# Nanobody edits against a Thermococcus Roadblock/LAMTOR2 domain protein

The target is a Roadblock/LAMTOR2 domain-containing protein from Thermococcus.

Target sequence: MGLLDRLRKLLRPESQEFLDFKDMLLRKFEISGFLLATTEGLPIGGTLESPEELSAKLPELKKGLAEIEPSNDYLVITPSAVYCILQVTSDVMMLTKGTRVLTWEEIEELKLATREELKL

Starting nanobody, numbered sequentially rather than by an antibody scheme: QVQLQESGGGLVQAGGSLRLSCKASGIILSKYLVTWYRQAPGKERELVALITPKGRTNTVDSVKGRFTISRDNVQNTVYLEMNNLKPEDTAVYYCNAKDIMTDVSYWGQGTQVTVSS

All structures and binding changes described here are computed predictions, not measurements.

Trial 1. M101L, in CDR3 of the starting nanobody, makes a much poorer predicted binder. In the parent, the best design so far, M101 lies against R115, E116 and K119 of a target helix. The variant cannot be placed reliably on the target. Leucine is also hydrophobic, but shorter and branched, and may fit this surface less well in this CDR3.

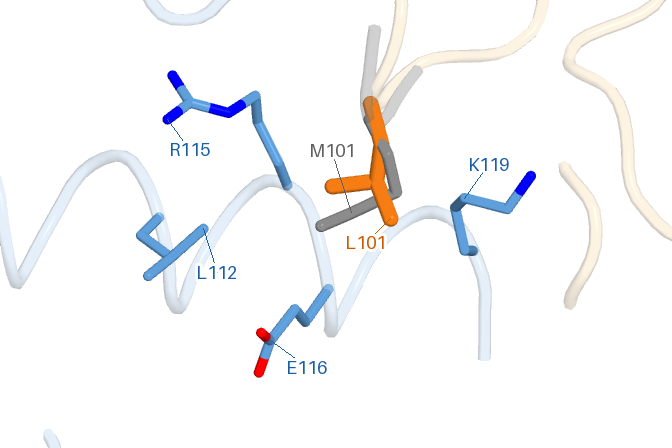
M101L beside target L112, R115, E116 and K119, with the old side chain gray, the new one orange and target residues blue. Each close-up shows one of several predicted models, with close polar atoms joined by dashes; the text follows the consensus of the predictions, so the two can differ.

Trial 2. R56Q, in CDR2, is expected to hurt badly. The parent's R56 only grazes target I44 and G45, yet with glutamine the binding mode becomes uncertain. Such light contacts do not explain so large a loss.

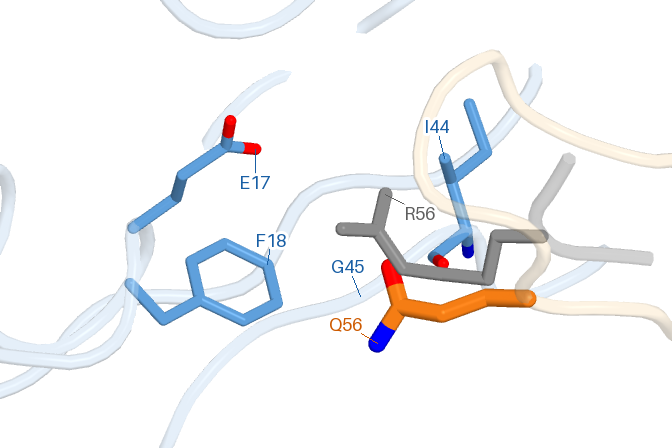
R56Q near target E17, F18, I44 and G45.

Trial 3. With K54D, in CDR2, predicted binding is far weaker. K54 forms a salt bridge with target E117 and rests against target L120, whereas the variant has no dependable placement. Aspartate would bring a negative charge toward the glutamate and shorten the chain that reaches the leucine, and both probably count against it.

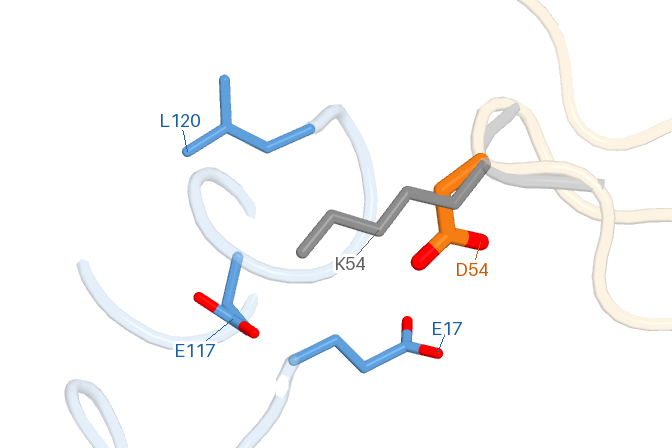
K54D overlaid on the parent's pose, with target E17, E117 and L120.

Trial 4. N58L, also in CDR2, is predicted to be severely damaging. N58 touches target L42 and hydrogen-bonds to the backbone of target P43. No reliable complex emerges with leucine. It could offer L42 a hydrophobic neighbor, but its side chain cannot make the hydrogen bond, which may be what positions this part of the nanobody.

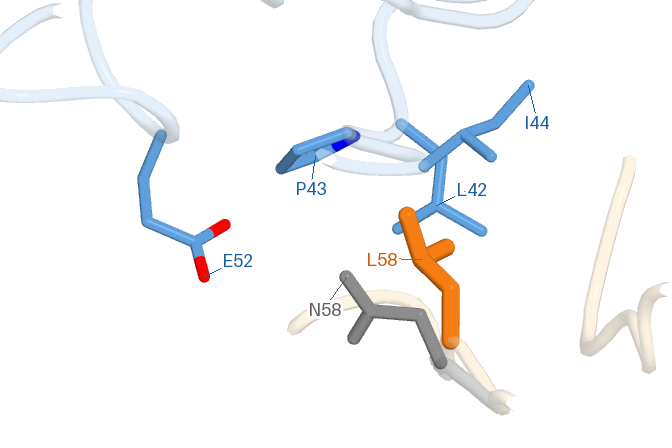
N58L overlaid on the parent's pose, with target L42, P43, I44 and E52.

Trial 5. T59S/I100A/M101L gives a better predicted binder and becomes the parent. In CDR2, S59 brushes target L42 as T59 did. In CDR3, A100 keeps the contact with target L118 but gives up target R115. L101 lies against target E116 and K119, and its backbone hydrogen-bonds to R115. Elsewhere, nanobody D99 gains a salt bridge with K119, and framework V60 loses touch with L42. Since M101L was damaging alone, its effect evidently depends on the accompanying edits. The smaller A100 may let the loop settle differently, but no single edit can be credited.

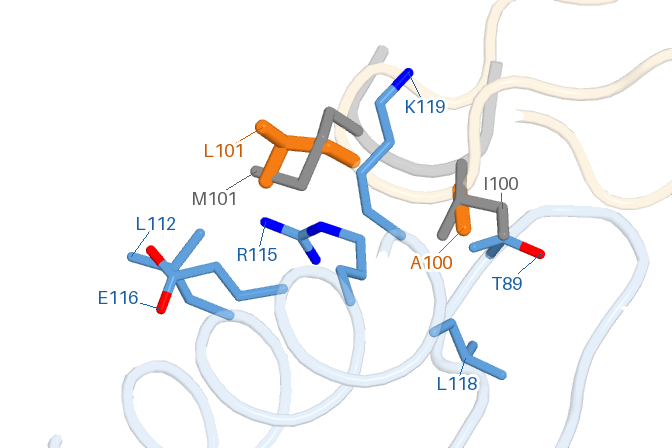
I100A and M101L among target T89, L112, R115, E116, L118 and K119.

Trial 6. R56F is expected to help and is carried forward. In this parent, R56 makes a salt bridge with target E17 and a hydrogen bond to the backbone of target I44. Phenylalanine gives up both and lies against I44, which nanobody L50 now contacts too. Covering this hydrophobic residue appears to be worth more than the polar bonds. The smaller, polar glutamine of trial 2 would have provided neither that cover nor the charge.

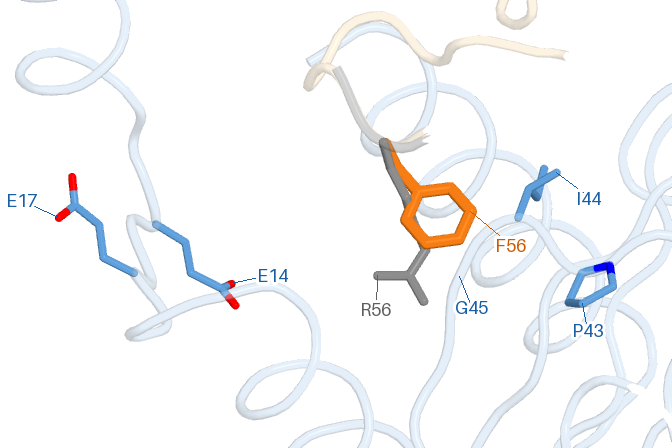
R56F with target E14, E17, P43, I44 and G45.

Trial 7. P53I/F56I/A100Y leaves predicted binding much weaker, with no trustworthy arrangement of the two chains. In the parent, P53 of CDR2 meets target L118 and K119, F56 covers target I44, and A100 touches L118. Loss of the rigid proline, loss of the aromatic ring or crowding by tyrosine could each be responsible.

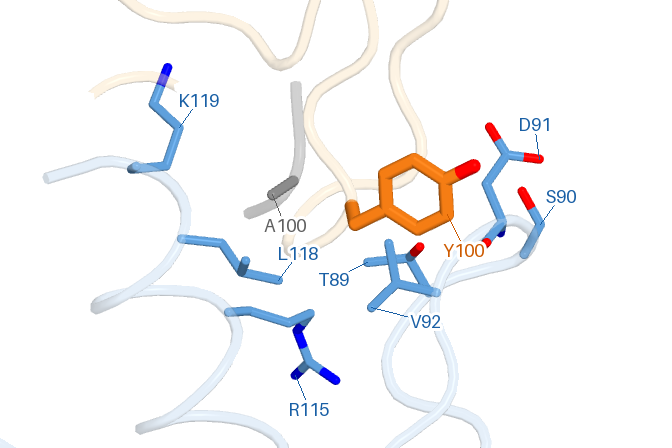
A100Y overlaid on the parent's pose, with target T89 to V92, R115, L118 and K119.

Trial 8. K54N makes a far poorer predicted binder, and its position on the target is unresolved. Asparagine cannot replace the salt bridge to target E117 and has less reach toward target L120. Because it is neutral, repulsion alone is unlikely to explain trial 3: the site seems to need lysine's charge, its length or both.

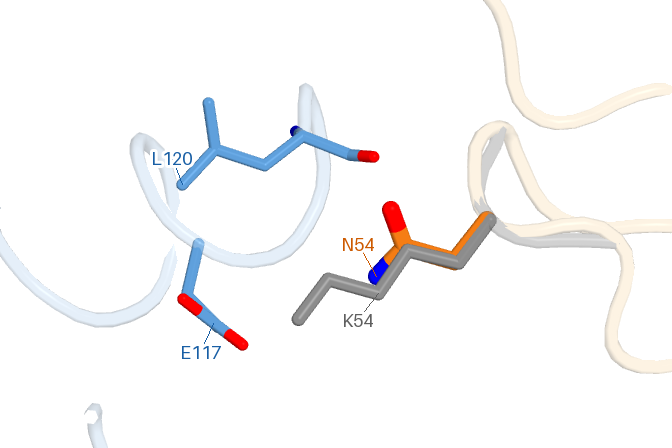
K54N overlaid on the parent's pose, with target E117 and L120.

Trial 9. K54R is predicted to be tolerated, with essentially no change, so the parent keeps its lysine. Arginine preserves the salt bridge with target E117 and the contact with target L120, and also touches target E17. Together with the aspartate and asparagine variants, this suggests a requirement for a long, positive side chain.

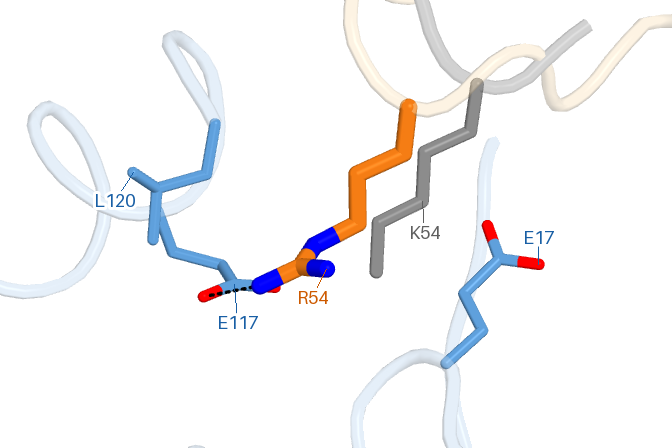
K54R with target E17, E117 and L120.

Trial 10. D103E, in CDR3, is expected to hurt considerably. D103 sits against target T89 and S90 and hydrogen-bonds to both the side chain and the backbone of S90. Glutamate retains all of these interactions, so the contacts do not account for the result. Its extra methylene may make the same bonds harder to accommodate.

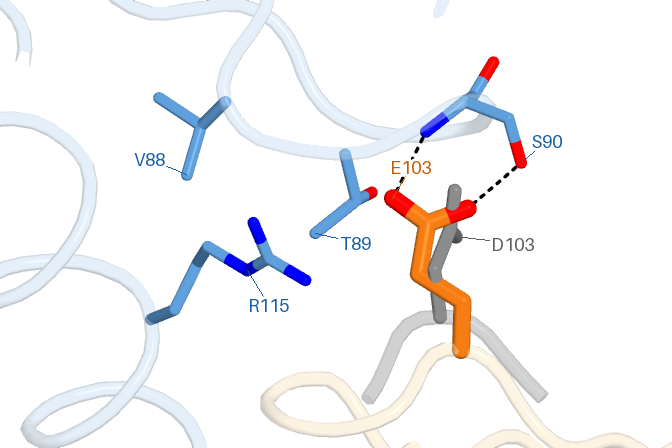
D103E with target V88, T89, S90 and R115.

Trial 11. For L33P, in CDR1, predicted binding falls sharply. L33 makes only marginal contact with target V92. Proline instead meets target L118, and nanobody A100 gains contact with target R115. However, nanobody K31 loses a backbone hydrogen bond to target K119, and nanobody D99 no longer nestles against that lysine. Proline may distort CDR1 enough to loosen the hold on K119.

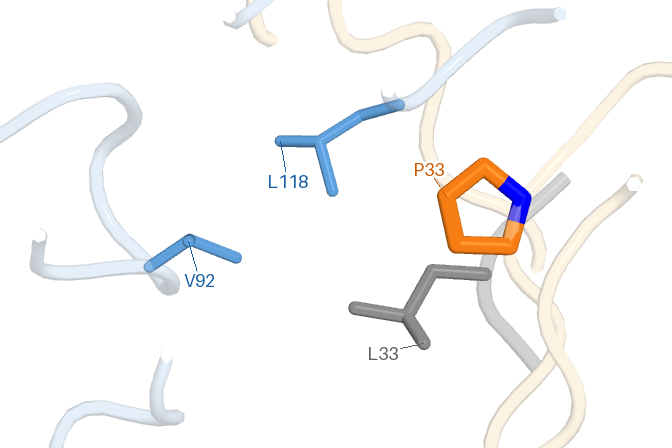
L33P with target V92 and L118.

Trial 12. D103Q is predicted to be highly damaging. The parent's aspartate is hydrogen-bonded to target S90, beside T89, but the variant cannot be docked with any certainty. Glutamine shares glutamate's extra length and also lacks the charge. That both fare badly suggests a site suited to the short reach of aspartate.

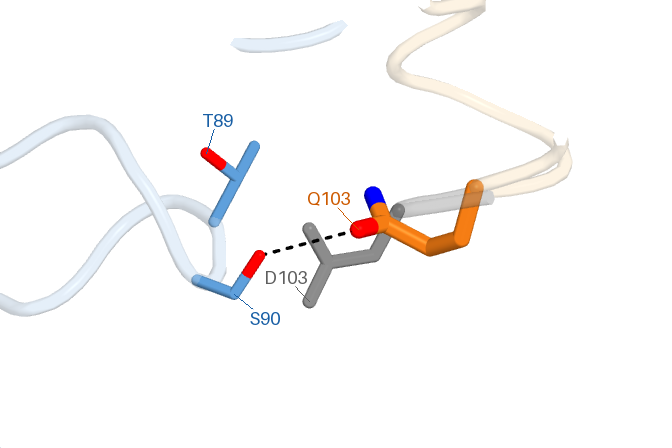
D103Q with target T89 and S90.

Trial 13. L101R yields a much poorer predicted binder. L101 lies against target E116 and K119. Arginine forms a salt bridge with E116 and still touches K119, but brings its positive charge close to that lysine. As in trial 11, K119 loses its backbone hydrogen bond from nanobody K31 and its close fit with nanobody D99. Repulsion and this disturbance probably outweigh the new bridge.

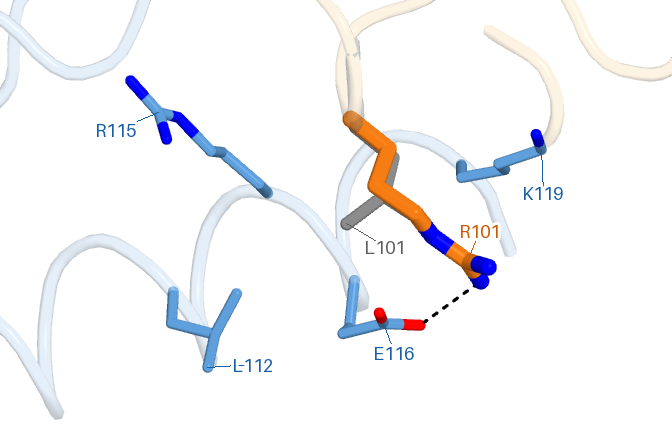
L101R with target L112, R115, E116 and K119.

Trial 14. K98R, in CDR3, is predicted to be advantageous and joins the parent. K98 contacts target D91, forms a salt bridge with it and hydrogen-bonds to target S90. Arginine keeps both interactions with D91 but drops the bond to S90. The gain is not evident from the contacts, although the flat guanidinium group may pair better with the carboxylate.

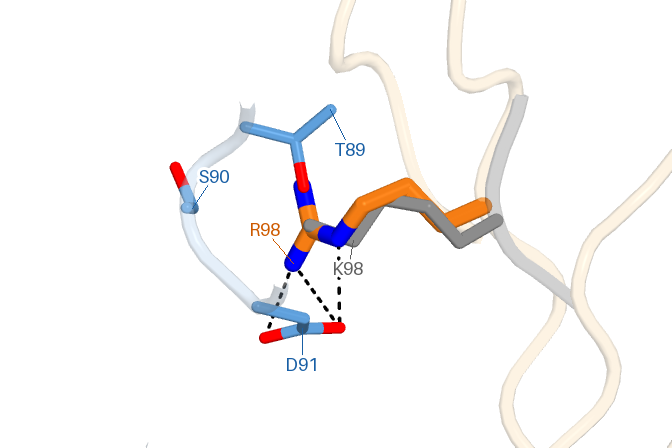
K98R with target T89, S90 and D91.

Trial 15. With L33F/N58L/D99W, predicted binding is far weaker and no convincing complex forms. The edits enlarge a residue that skims target V92, remove the side chain bonded to the backbone of target P43, and replace the acidic partner of target K119. Two polar interactions are thus given up at once, and their costs cannot be separated here.

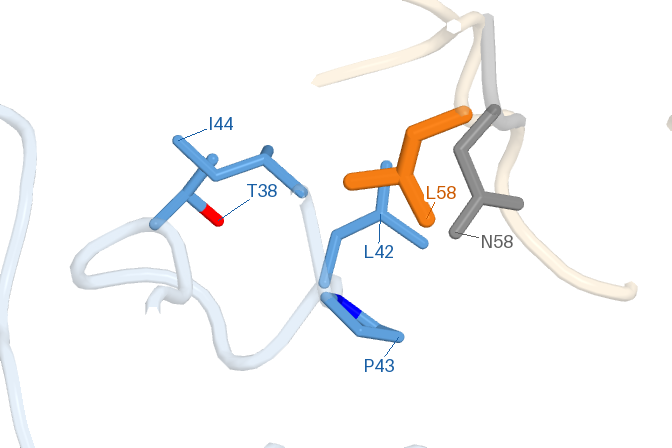
N58L from this variant overlaid on the parent's pose, with target T38, L42, P43 and I44.

Trial 16. N58L alone, now on the current parent, is again expected to hurt greatly, leaving the binding mode undefined. N58 still touches target L42 and bonds to the P43 backbone. The repeated loss supports a need for that hydrogen bond. This edit could suffice to explain trial 15, which therefore says little about L33F or D99W.

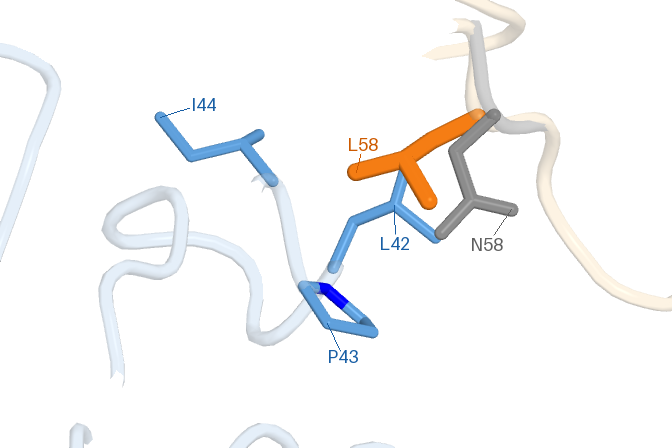
N58L overlaid on the parent's pose, with target L42, P43 and I44.

Trial 17. L33Y/N96E/R98N is a much poorer predicted binder, without a reliable orientation on the target. In the parent, L33 grazes target V92, N96 of CDR3 lightly touches target D91, and R98 forms a salt bridge with D91. The edits remove that bridge and put an acid near the aspartate, a plausible cause, though the bulky tyrosine may also contribute.

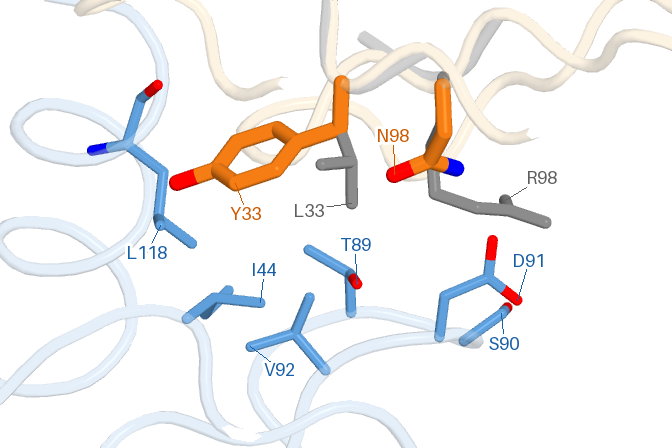
R98N and L33Y overlaid on the parent's pose, with target I44, T89 to V92 and L118.

The best design is that of trial 14, carrying R56F/T59S/K98R/I100A/M101L. Its predicted binding is far stronger than that of the starting nanobody, and its interface is modelled with confidence.

Final sequence: QVQLQESGGGLVQAGGSLRLSCKASGIILSKYLVTWYRQAPGKERELVALITPKGFTNSVDSVKGRFTISRDNVQNTVYLEMNNLKPEDTAVYYCNARDALTDVSYWGQGTQVTVSS

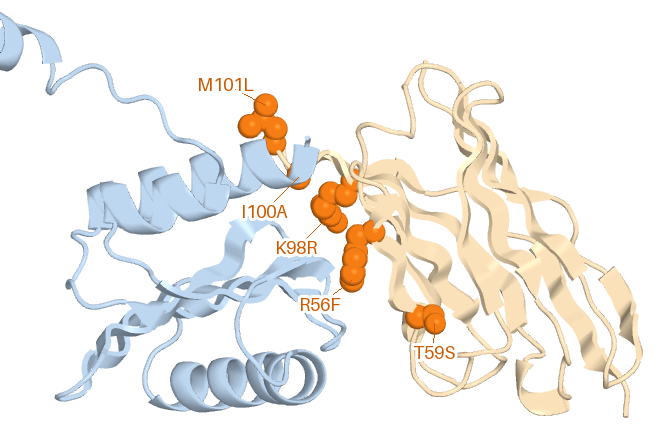
The final complex, with the target pale blue, the nanobody pale orange and side chains that differ from the start as orange spheres.

The predictions favor a binder that combines hydrophobic cover with closely matched polar partners. Around target L42 and I44, they favor nanobody L50, an aromatic residue at 56 and an asparagine at 58 that bonds to the P43 backbone, while framework L47 meets target T38 and E40. Target E117 calls for lysine or arginine at 54. Target D91 pairs with a positive residue at 98, preferably arginine, and target S90 with the short aspartate at 103.

At target L118 and K119, the favored arrangement has nanobody P53 and a small A100 against the leucine, with D99 and the K31 backbone holding the lysine. Leucine at 101 is supported only in the company of T59S and I100A. The predictions argue against short neutral or acidic residues at 54, glutamine at 56, leucine at 58, longer side chains at 103, proline at 33, and arginine at 101, where its charge approaches target K119.